# Reshaping a nanobody against an Amycolatopsis DUF3558 protein

An isoleucine sits in a loop just past a strand of the target, a DUF3558 domain-containing protein from Amycolatopsis, and the starting nanobody surrounded it with aromatic side chains. Every structure and binding effect described here came from a prediction model and is at best a plausible estimate, since nothing was measured.

Target: MLAPKVSQPLTNTAPYVTDPCSALPISEIEKVGGKVKGTSIAESIVGKSCQWTFDGSTGNVSGGFYAGNKRGLNSLYLENQAGRLSTFQPHAPVEGYPAVVYSAGDEGAGSCALAVGVRDDLTYTVNTQLRTGNPALADPCKMAEQIAAAEITRLKAAS

Starting nanobody: QVQLQESGGGLVQAGGSLRLSCAASGRTSSIILMGWFRQAPGKEREFVAAVLWKSGITYNADSVKGRFTISRDNAKNTVSLQMNSLKPEDTAVYYCAASTRRNGEYYFFNYWGQGTQVTVSS

Residues are numbered sequentially along each chain, without an antibody scheme. That isoleucine, target Ile45, met binder Phe47 in the framework, Tyr59 in CDR2 and Phe109 in CDR3. Each design was compared with the template, meaning the best design up to that point.

## 1. Glu105Val/Phe109Ser

This pair of CDR3 swaps was predicted to bind more weakly, and no reliable pose emerged. Binder Glu105 had sat near the like-charged target Glu79, while binder Phe109 had rested on target Ser44 and Ile45 and shared a backbone hydrogen bond with Glu43. Losing the ring may have outweighed any relief of repulsion.

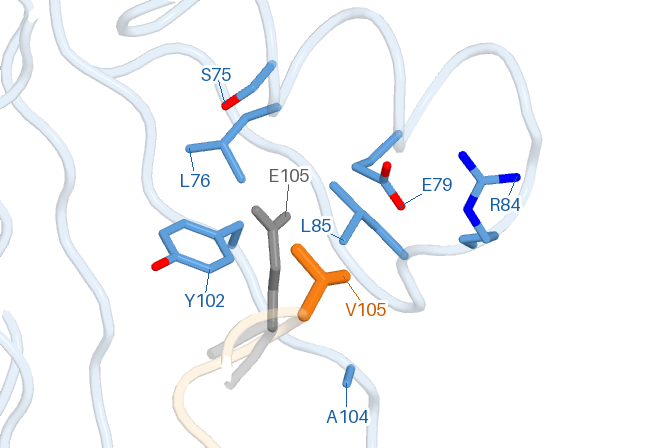
Glu105Val near target Glu79, Tyr102 and Ala104, with the old side chain gray, the new one orange and target residues blue. Each close-up shows one of several predicted models, with close polar atoms joined by dashes; the text goes by what most predictions agree on, which may be fewer bonds.

## 2. Arg101Tyr

The score was essentially unchanged, and the template stayed. In CDR3, Arg101 had hydrogen-bonded to target Gln129 but lay near the positive target Arg131. Tyrosine only grazed Gln129, so the lost bond and the relieved repulsion perhaps cancelled.

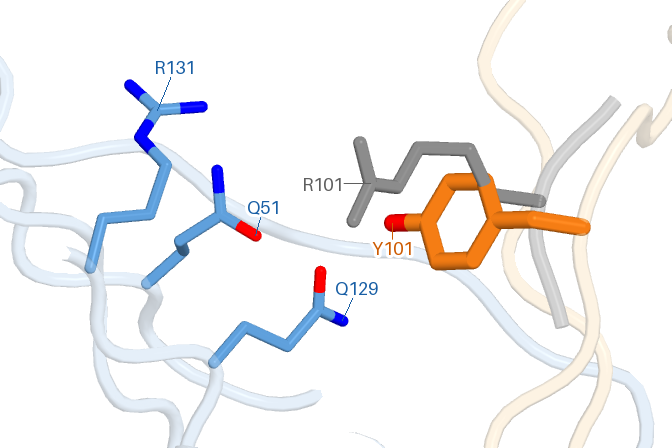
Arg101Tyr beside target Gln51, Gln129 and Arg131.

## 3. Gly104Arg/Glu105Ser/Tyr107Phe/Phe109Arg

These swaps brought a predicted loss and left the pose uncertain. Binder Gly104 had brushed target Ala104, and binder Tyr107 the target stretch from Glu43 to Ile45. Putting a charge where binder Phe109 had covered a hydrophobic residue was one plausible cause among several.

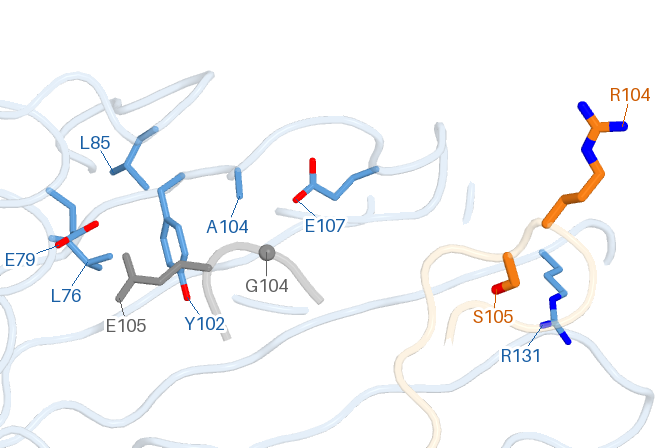
Glu105Ser and Gly104Arg, laid onto the template's pose, near target Glu79, Tyr102 and Ala104.

## 4. Leu33Ala/Asn103Pro/Tyr106Val/Asn110Asp

This design was superior by the score and became the template. Binder Val106 reached target Val46 as well as Tyr66, which the tyrosine had already contacted. Binder Pro103 lightly touched target Glu107, Asn127 and Gln129, where asparagine had only grazed Asn127. CDR1 position 33 lost a faint contact with target Ile45, and position 110 still had no steady partner.

Elsewhere, binder Ala50 met target Ile45, binder Glu105 met target Ala104, and binder Asp62 formed a salt bridge with target Lys70. A compact valine and a loop-stiffening proline may have improved the fit, but no swap was tested alone.

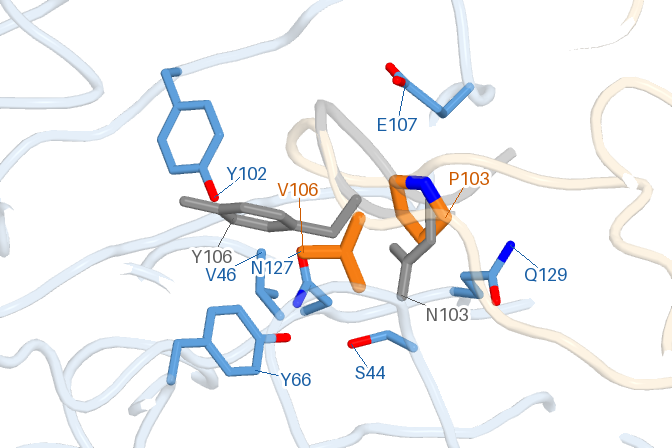
Tyr106Val and Asn103Pro among target Val46, Tyr66, Asn127 and Gln129.

## 5. Arg102Lys/Pro103Ile/Val106Ser/Tyr107Arg

A large predicted loss followed, with no dependable pose. Binder Arg102 and Pro103 had made only light contacts, but Val106 had lain against target Val46 and Tyr66, and Tyr107 against target Ile45. Polar replacements probably suited those nonpolar surfaces poorly.

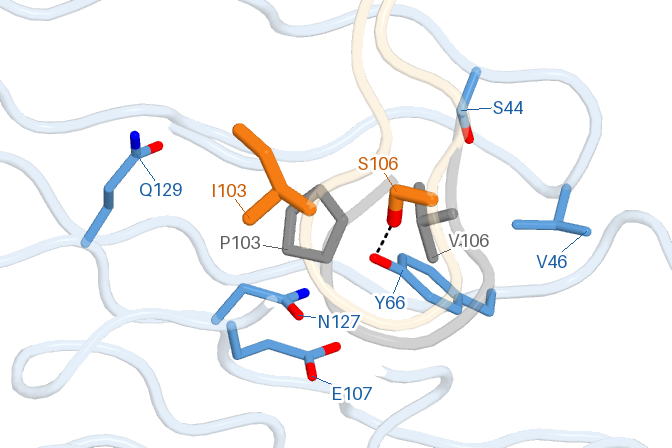
Val106Ser and Pro103Ile near target Val46, Tyr66, Asn127 and Gln129.

## 6. Val106Gln/Phe109Thr

The pair was computed to be highly unfavorable, and the model could not place the binder with confidence. Both swaps traded hydrophobic side chains for polar ones, presumably weakening packing at target Val46 and Tyr66 and at target Ser44 and Ile45.

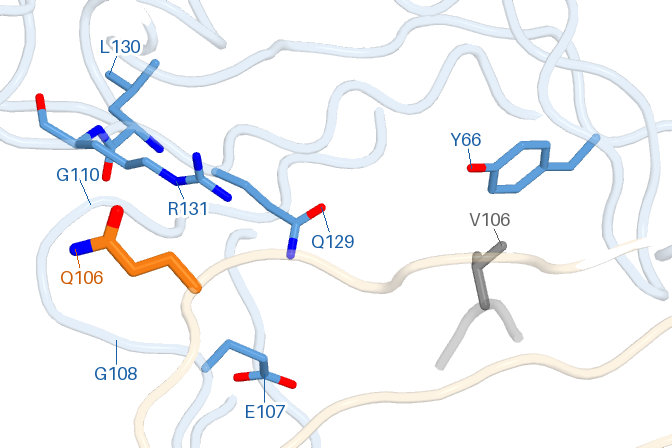
Val106Gln, laid onto the template's pose, with target Tyr66, Gln129 and Arg131.

## 7. Gly104Asp

This single swap was predicted to bind far more weakly. The backbone of binder Gly104 had hydrogen-bonded to target Tyr102, whereas the variant had no trustworthy pose. Glycine takes little room and allows unusual backbone angles, and the loop may have needed either property.

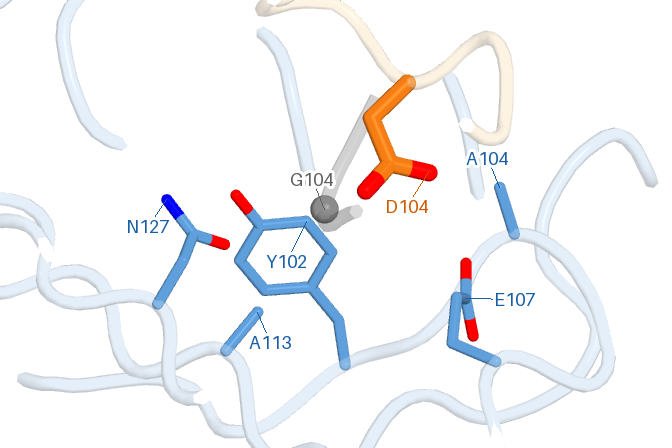
Gly104Asp, laid onto the template's pose, near target Tyr102, Ala113 and Asn127.

## 8. Arg102Gln/Gly104Ile/Tyr107His/Phe109Thr

The design was inferior by the score and lacked a settled pose. It replaced the glycine bonded to target Tyr102 and altered two rings lying on target Ile45, so crowding and lost packing were both possible explanations.

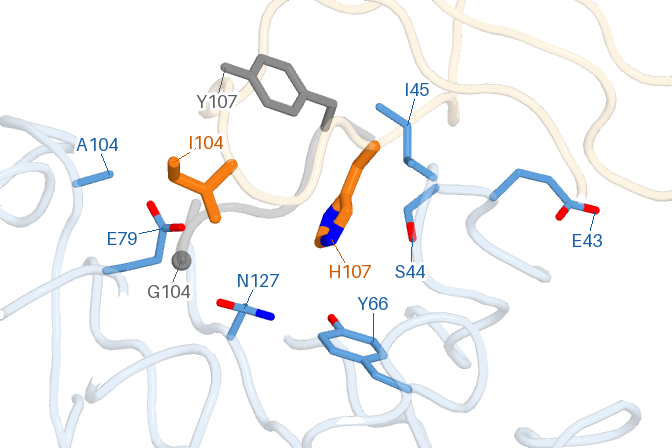
Gly104Ile and Tyr107His, laid onto the template's pose, near target Ile45, Tyr66 and Asn127.

## 9. Tyr107Phe

The result was a large predicted loss, with no credible pose. Binder Tyr107 had leaned on target Ile45, as phenylalanine could in principle have done. The contacts did not explain why the hydroxyl mattered.

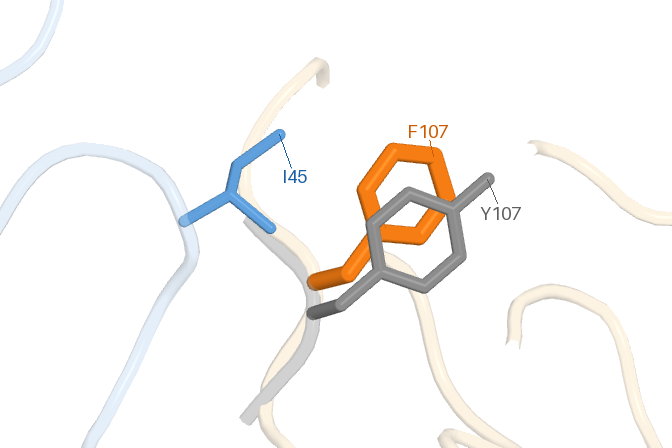
Tyr107Phe beside target Ile45.

## 10. Tyr59Phe

Predicted binding stayed about level, and the template was kept. The CDR2 ring still lay against target Ile45, suggesting that this hydroxyl was dispensable. The salt bridge between binder Asp62 and target Lys70 disappeared at no evident cost.

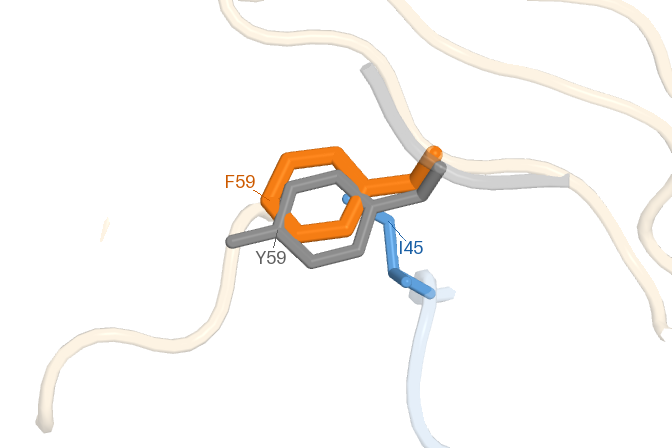
Tyr59Phe beside target Ile45.

## 11. Pro103Leu/Gly104His/Tyr107Glu/Phe109Tyr

This combination was far inferior by the score, and its pose was unresolved. Histidine added bulk where glycine had approached target Tyr102, and glutamate put a charge in place of a ring on target Ile45. The individual costs could not be separated.

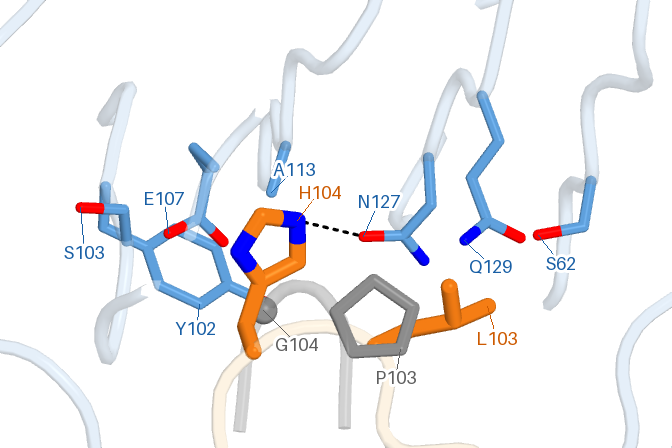
Gly104His and Pro103Leu near target Tyr102, Ala113, Asn127 and Gln129.

## 12. Tyr59Met

Methionine was computed to be unfavorable, although it still contacted target Ile45. Since phenylalanine had been tolerated, a flat, rigid ring probably fitted here better than a flexible chain.

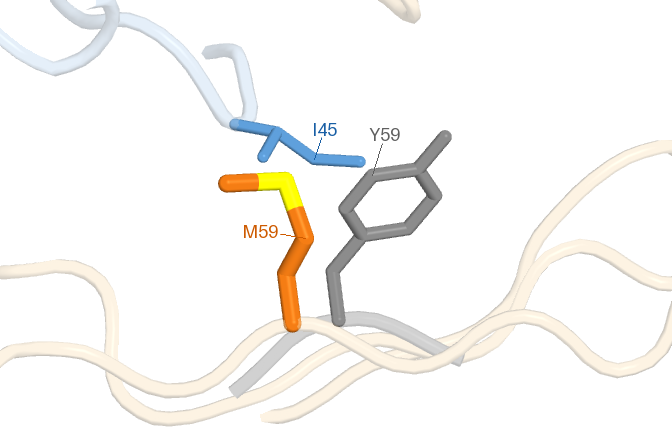
Tyr59Met beside target Ile45.

## 13. Ser29Phe/Trp53Arg

These swaps gave a predicted gain and were carried forward in the new template. Neither position 29 in CDR1 nor position 53 in CDR2 touched the target steadily, before or after, so the contacts left the gain unexplained.

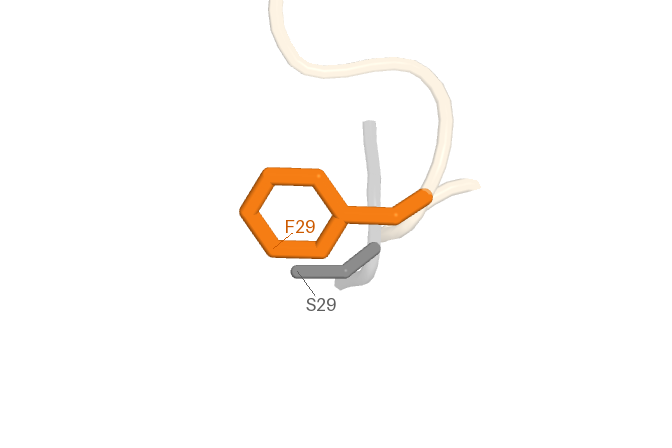
Ser29Phe, with no target residue close enough to be drawn.

## 14. Pro103Arg/Gly104Ser

Much weaker binding was predicted. Binder Pro103 had by now settled on target Gln129, while arginine lay on target Asn127 and hydrogen-bonded to Gln51, Asn60 and Ser62. Binder Ser104 bonded to the backbone of target Ala104 in place of glycine's bond to Tyr102.

However, binder Glu105 left target Ala104, binder Tyr107 left target Ile45, and the salt bridge to target Lys70 was lost. The new hydrogen bonds apparently did not make up for the disturbed loop.

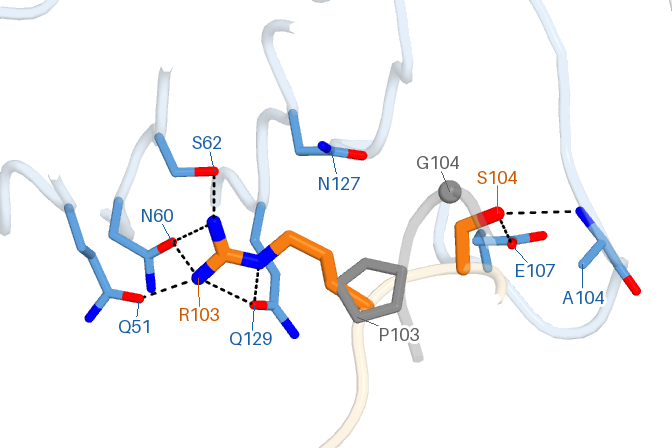
Pro103Arg and Gly104Ser among target Gln51, Asn60, Ser62, Ala104 and Asn127.

## 15. Pro103Lys/Phe109Gln

The predicted loss was large, and no convincing pose remained. Flexible polar chains replaced the proline on target Gln129 and the ring on target Ser44 and Ile45, possibly loosening two parts of CDR3 at once.

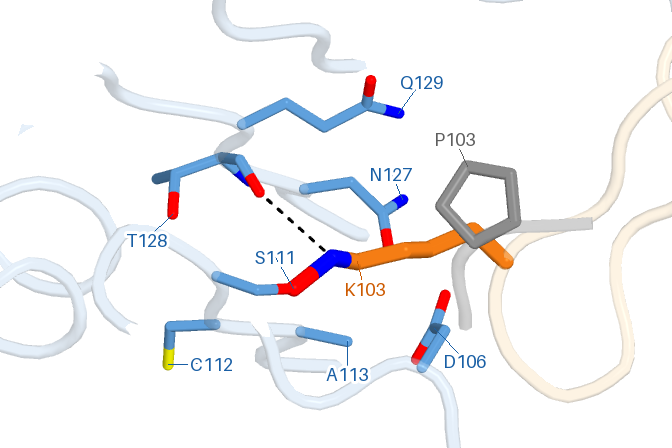
Pro103Lys near target Ala113, Asn127 and Gln129.

## 16. Val106Tyr/Phe108Tyr

This design was computed to be strongly unfavorable. Binder Tyr106 kept valine's partners, added target Leu76 and Tyr102, and hydrogen-bonded to target Asn69. Binder Tyr108 kept target Ala42 but lost Ser44.

Binder Gly104 lost its bond to target Tyr102, and binder Glu105 moved from target Ala104 to bond with Ser75, near the like-charged Glu79. The added bulk may have pushed the loop out of position.

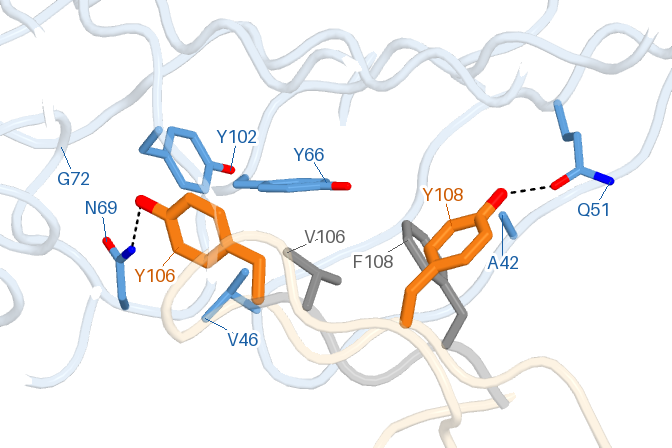
Phe108Tyr and Val106Tyr with target Ala42, Val46, Tyr66, Asn69 and Tyr102.

## 17. Glu105Leu

Leucine was predicted to bind far more tightly and was kept. Glutamate had packed only on target Ala104, whereas leucine also lay against target Tyr102. An uncharged, hydrophobic side chain probably suited this patch better. The valine and serine tried here earlier had come with other swaps, including the loss of binder Phe109, which may have masked any benefit.

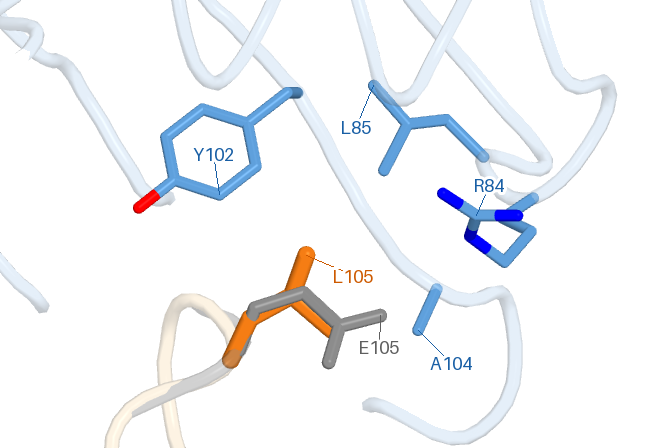
Glu105Leu near target Leu85, Tyr102 and Ala104.

## The final design

Design 17 was the best overall, with a confidently predicted interface and a large predicted gain over the start. It carried Ser29Phe/Leu33Ala/Trp53Arg/Asn103Pro/Glu105Leu/Tyr106Val/Asn110Asp.

Final nanobody: QVQLQESGGGLVQAGGSLRLSCAASGRTFSIIAMGWFRQAPGKEREFVAAVLRKSGITYNADSVKGRFTISRDNAKNTVSLQMNSLKPEDTAVYYCAASTRRPGLVYFFDYWGQGTQVTVSS

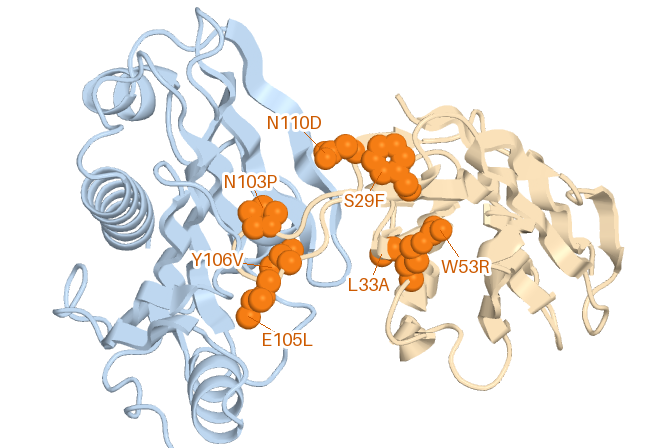
The final complex, with the target pale blue, the binder pale orange and side chains that differ from the start as orange spheres.

## What the predictions favor

The predictions favored enclosing target Ile45 with binder Phe47, Ala50, Tyr107, Phe109 and an aromatic ring at 59. Binder Phe108 covered target Ala42 and Ser44. Target Glu43 took a backbone hydrogen bond from binder Phe109, packing from framework Phe37 and Trp112, and a salt bridge from framework Arg45.

Earlier in CDR3, the preferred pattern was proline at 103 against target Asn127 and Gln129, glycine at 104 bonding through its backbone to target Tyr102 and Asn127, leucine at 105 on target Tyr102 and Ala104, and compact valine at 106 on target Val46 and Tyr66.

The computed results argued against a side chain at binder position 104, an acid at 105, methionine at 59 and removal of the Tyr107 hydroxyl. Every design that replaced Pro103, Val106 or Phe109 also scored lower, though always alongside other swaps. Extra hydrogen bonds were not predicted to pay when they came at the expense of the loop's existing packing.